# Side-chain recognition between a minibinder and a thioesterase

The target is a thioesterase from Pseudomonadota: MVWDYPQPFARAVKPQESDIDGLNHTNNAVYVRWCEEVAWGHSEALGLSLADYHRLDRAMAIRRGEYDYVLPTLLGESLTLATWLFASDGKLTMDRRFQLIRDSDGATVLRGRWDLVCIELSSGRARRMPPEFCDIYLPAVVSSASLSTE

The starting design is an 89-residue minibinder: MKELRISEIAEVLKRAKREYERAGDRESAEKLDRFIRALEENPDSPLVMSLSPRGTLTYRFDENPALALAFQQSFSLVVDAVLKEFRRR

Predicted structure:
């Protein structure tokens, strides 16, 4: 498998019968659901859960999203979905990336990008990341500096 | 390029909500209802959801973090409804 970035957080996904549209392909919305699930899995593995977001009254909310549907997928195909925290301004925003690879041939079938903004949950207003977000998320950011310290 | 502005998104979601209600899926209908109300409370938002001919779906909430929060709570349901609408057109 050839990942766009080092150190992916990756999970196996597989289209089920309920995921297939009338053209016998995985429904495009299913990929979006998988991205949401793997992003939460990554956050939980780093140490921040939905319960932590509620306790802190803060969330990384999706301000902007892009999904590039490169190739269709079929019922029962084995796929690997990866995510990265690609960049952050260290204060308010994060760039999260996704790549879905078909296991059989290594083909990239989807790429995704979320521009995230930290918000106060109670008001919905943008608000700087609390220390807990900075301490947990920022070390996991894949940056040019991190990539160059081989 | 296909696109939906905020009022069109609201109409698409109201139709999807009714479909979930008919199917007895109250949880999904309530999630969509919350986002529909957020759209109605923010009528001046420049929110656009678009699908390019190459299949790239994009959306933005740059001017309204409250809409971004509400969207996040119903994320998969909203995207599903919008993509179905793009296929219909």

The site spans strands, helices and loops of the target. Binder residues L57, Y59 and F61 form backbone hydrogen bonds with the target strand carrying R63, G65 and Y67. The binder's third helix lies against target I119, L121 and the loop around A126, while its fourth covers the target's helical residues N28, A29, V32, R33 and E36. All structures and binding effects here are computed from models rather than measured.

## F75Y

F75Y, in the binder's fourth helix, is predicted to disfavor binding relative to the starting design. F75 rests against target V32, E36, I62 and W114. The added hydroxyl may crowd this mostly nonpolar pocket, although the variant cannot be placed reliably enough to tell.

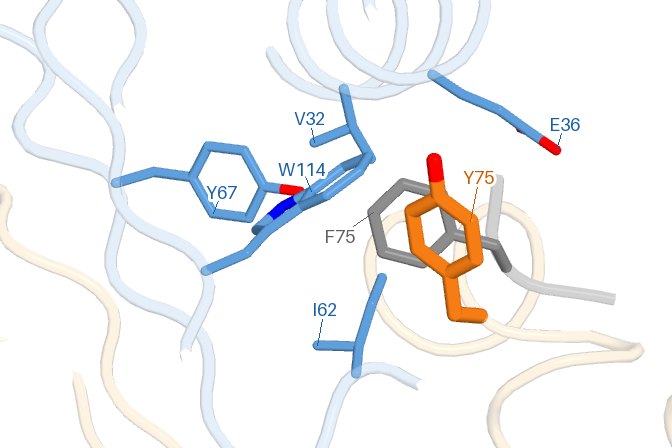
F75Y, with the old side chain in gray, the new one in orange and target V32, E36, I62, Y67 and W114 in blue. Dashes in these pictures mark polar contacts in a single prediction; a bond that most other predictions lack is treated as absent in the text.

## L83K

The L83K variant is predicted to bind far less strongly than the start, still the best design so far. Binder L83, further along the same helix, contacts target N28 and A29. Lysine's placement is uncertain, but partly burying a charge there would plausibly be costly.

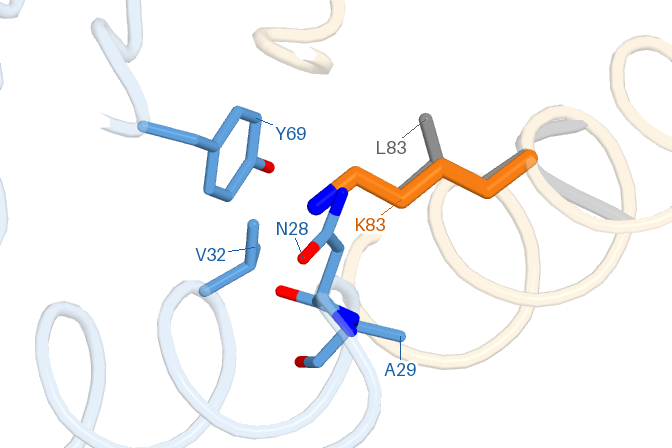
L83K, laid onto the earlier design's pose, with target N28, A29, V32 and Y69.

## P65Q

Taken alone, P65Q is expected to bind much less tightly than the start. Proline, in the binder's third helix, sits against target R125 and A126. Flexible, polar glutamine may give up that compact fit without offering a substitute, though the model settles on no dependable arrangement.

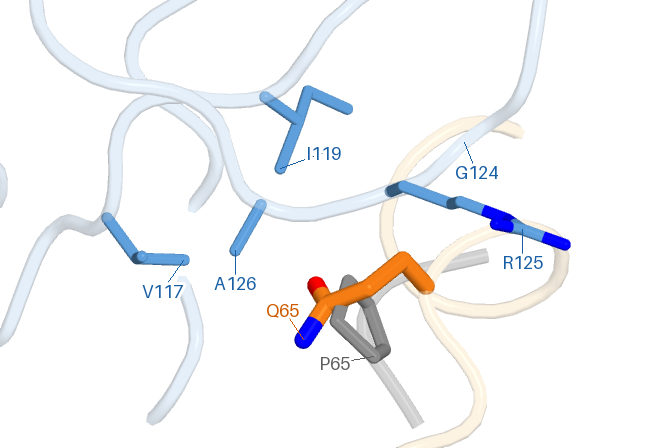
P65Q beside target V117, I119, G124, R125 and A126.

## R60K/L83A

R60K/L83A disfavors binding in the prediction and is set aside. Binder R60 lies against the like-charged target R64, and lysine keeps that charge, while alanine removes much of the side chain that meets target N28 and A29. The new contacts are uncertain, and neither mutation can be blamed separately.

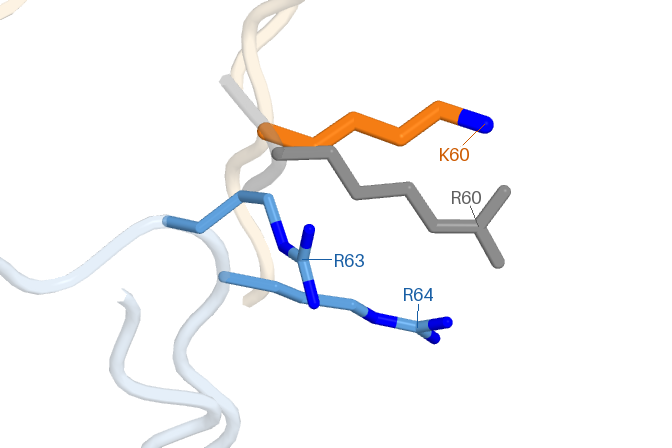
R60K near target R63 and R64.

## F61Q

For the F61Q variant, computed binding is far weaker than for the start. Binder F61, in a loop, hydrogen-bonds to the backbone of target R63 and also packs against that residue. Glutamine could make the same backbone bond, so the missing ring may be what matters, but no reliable structure confirms this.

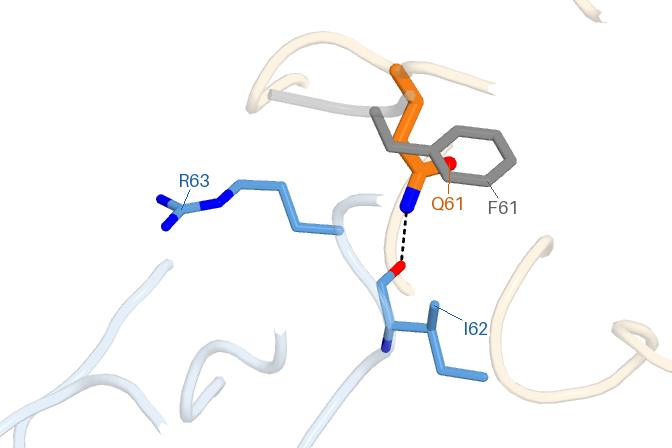
F61Q with target I62 and R63.

## L83V

On its own, L83V is expected to bind far less tightly, so the start remains the best design so far. Valine is nonpolar like leucine, but may be too short to reach target N28 and A29, and its branching suits a helix less well. Its own contacts are unresolved.

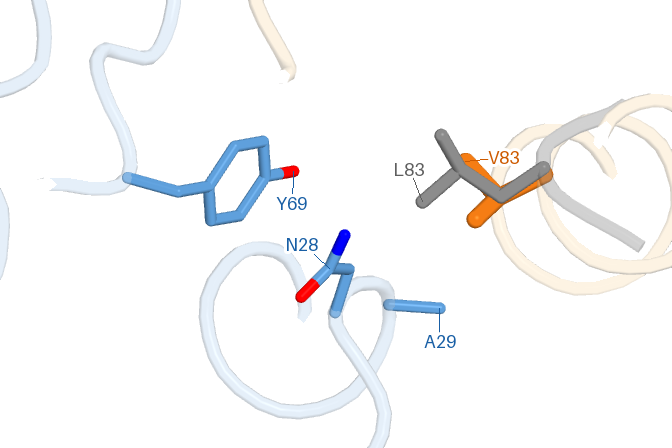
L83V facing target N28, A29 and Y69.

## P65Y/S76E

P65Y/S76E is predicted to favor binding greatly and becomes the best design so far. Where proline met target R125 and A126, binder Y65 lies against target R63, V117 and I119. Binder E76 exchanges serine's hydrogen bond to target E36 for a salt bridge with target R33, and also touches target A29.

Some contacts disappear, including the backbone bond between binder A66 and target G124. An aromatic ring on nonpolar surface and a complementary charge could each outweigh these losses, but their contributions are not separated.

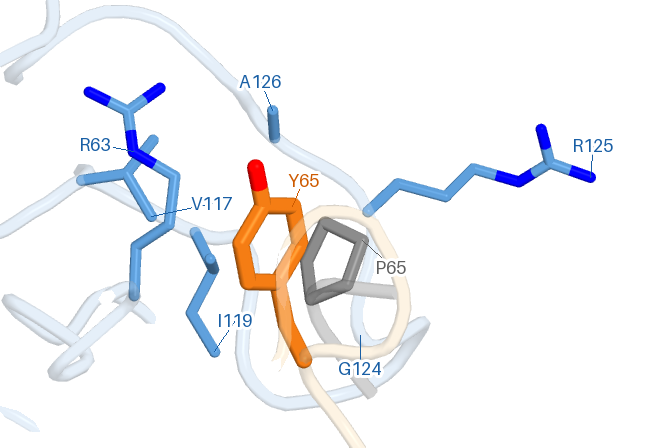
P65Y among target R63, V117, I119, G124, R125 and A126.

## L57P/E76A

The L57P/E76A variant is modelled to bind far less strongly than the P65Y/S76E design. Proline lacks the amide hydrogen used in strand pairing, which may disrupt the bond from binder L57 to target Y67, and alanine cannot form the salt bridge with target R33. Either could explain the loss, and the bound geometry remains uncertain.

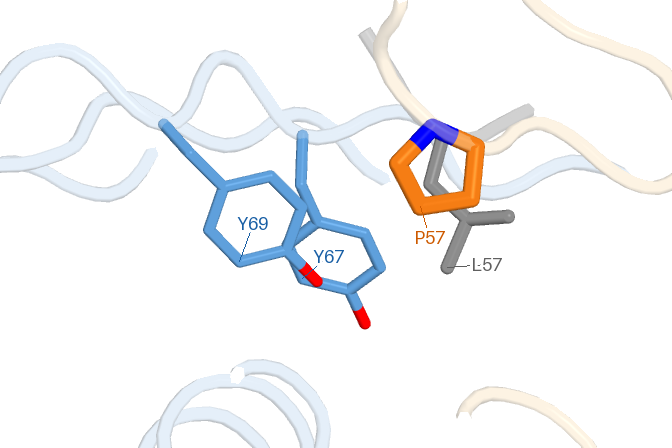
L57P next to target Y67 and Y69.

## G55I

As a single mutation, G55I is expected to make binding much weaker and is not kept. This binder strand position retains its backbone bond to target Y69 and gains packing against it, while binder L69 loses touch with target L121. The contacts hardly explain so large a penalty; perhaps the strand needs glycine's conformational freedom.

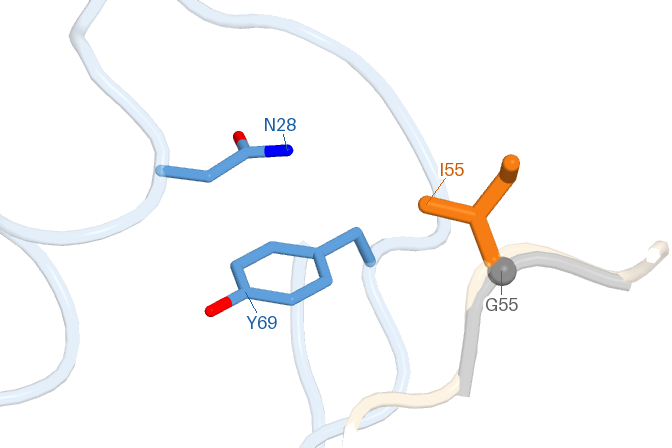
G55I with target N28 and Y69.

## R60D

R60D, in the binder's pairing strand, favors predicted binding and joins P65Y/S76E in the best design so far. Aspartate still lies against target R64 and adds a salt bridge with target R63, while binder L69 shifts from target L121 to A61. A negative charge probably suits these neighboring arginines better than a positive one.

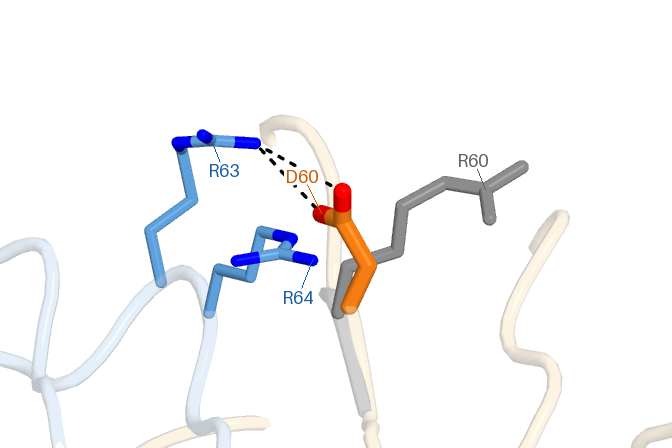
R60D beside target R63 and R64.

## D60A/L69Y

The D60A/L69Y variant is predicted to bind about as strongly as the best design so far and is not adopted. Alanine gives up the salt bridge with target R63, whereas binder Y69 keeps leucine's contacts with target A61 and I119 and adds A59 and L121. Binder Y59 also loses its hold on target Y67. Gains and losses may cancel.

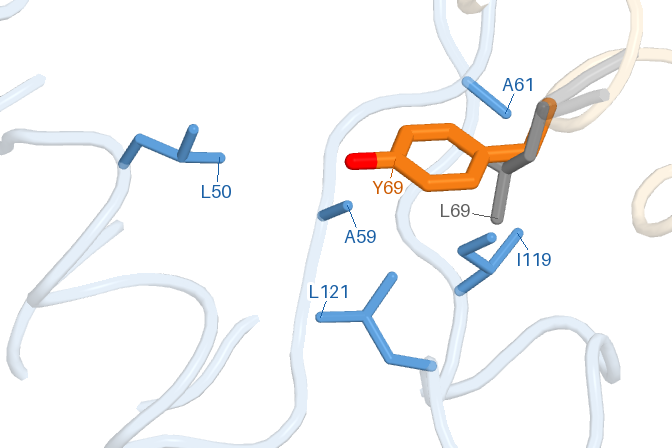
L69Y among target L50, A59, A61, I119 and L121.

## A23K

Taken alone, A23K is expected to leave binding about the same, and alanine is retained. The position lies in the binder's first helix, where neither side chain makes lasting contact with the target.

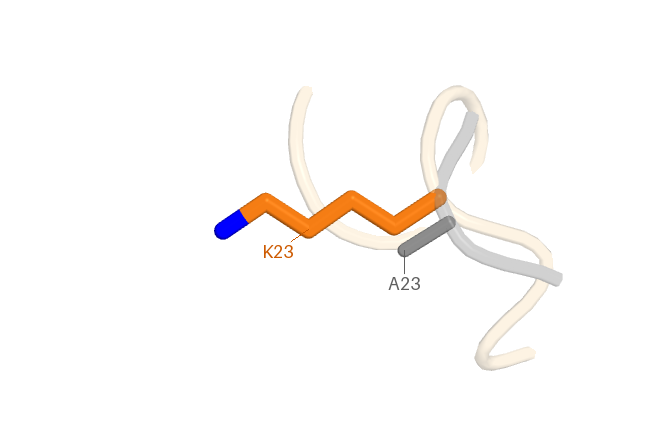
A23K, with no target residue close enough to be drawn.

## D60T/E76D

D60T/E76D strongly disfavors binding in the model and is discarded. Binder T60 only grazes target R63 and R64, and binder D76 scarcely reaches target A29 and R33, so neither position keeps its salt bridge. Threonine lacks the charge and aspartate apparently lacks the length, though their shares of the penalty are unknown.

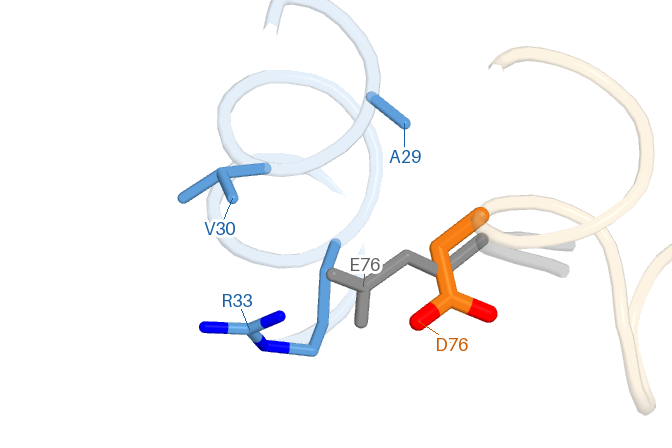
E76D opposite target A29, V30 and R33.

## V79W

The V79W variant is computed to bind less strongly than the best design so far, so valine stays. In the binder's fourth helix, tryptophan meets target V32 and A29 just as valine does. Elsewhere, binder L57 gains contact with target Y69, and binder Y59 loses its hydrogen bond to target Y67. The bulky ring may unsettle the fit without reaching new partners.

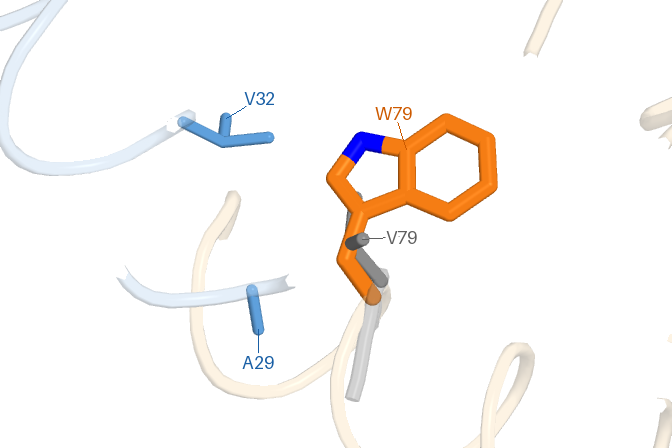
V79W against target A29 and V32.

## L57V

By itself, L57V is expected to bind far less tightly and is dropped. The backbone bond to target Y67 survives, side-chain packing moves from target Y67 to Y69, and binder R87 gains a salt bridge with target D21. These changes do not account for the size of the loss.

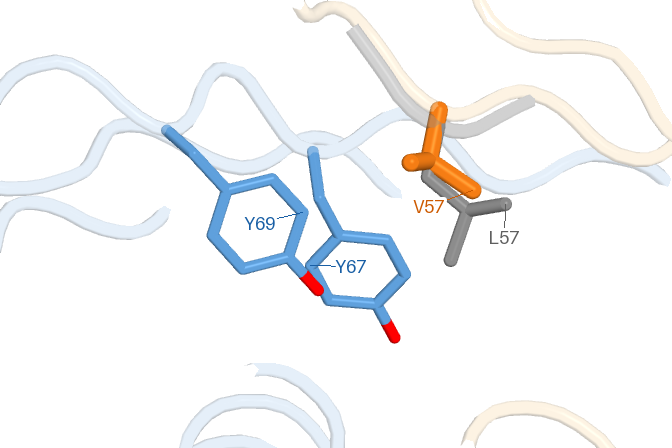
L57V alongside target Y67 and Y69.

## F75S

F75S is predicted to favor binding and is carried forward. Serine gives up phenylalanine's packing against target V32, E36, I62 and W114 and instead hydrogen-bonds to E36, while binder Y59 loses its hydrogen bond to target Y67. Since tyrosine fares worse than phenylalanine in the starting design, a hydroxyl alone seems insufficient. A small polar residue may satisfy the glutamate without crowding it.

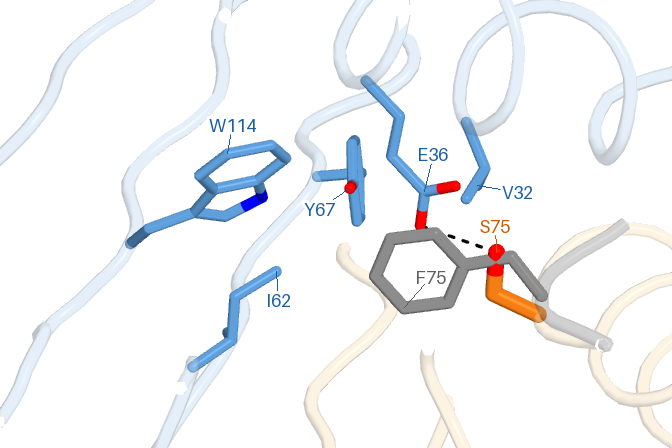
F75S with target V32, E36, I62, Y67 and W114.

## What the target wants from a binder

The best design overall carries R60D/P65Y/F75S/S76E and is predicted to bind far more strongly than the start: MKELRISEIAEVLKRAKREYERAGDRESAEKLDRFIRALEENPDSPLVMSLSPRGTLTYDFDENYALALAFQQSSELVVDAVLKEFRRR

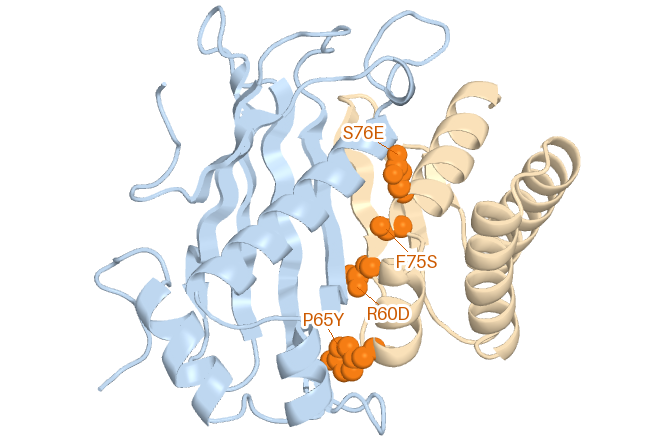
The whole final complex, with the target in pale blue, the binder in pale orange and side chains that differ from the start as orange spheres.

The predictions favor a binder whose G55, L57, Y59 and F61 pair with the backbone of target Y69, Y67, G65 and R63. Side chains matter here too, with glycine at 55, leucine at 57 and phenylalanine at 61 each preferred to the alternatives tried. Aspartate suits binder position 60, near target R63 and R64, although its salt bridge is absent from the final model.

On the binder's helices, the favored combination places aromatic Y65 over target V117 and I119, nonpolar L69 against target A61 and I119, small polar S75 beside target E36, and the long acidic E76 within reach of target R33. Binder V79 and L83 supply moderately sized nonpolar surfaces further along the target helix.

The predictions argue against bulky residues at binder positions 55, 75 and 79, glutamine at 61 or 65, valine at 57, and shorter or positively charged residues at 83. Proline in the pairing strand and a shortened side chain at 76 also look unfavorable, though that evidence comes only from paired mutations.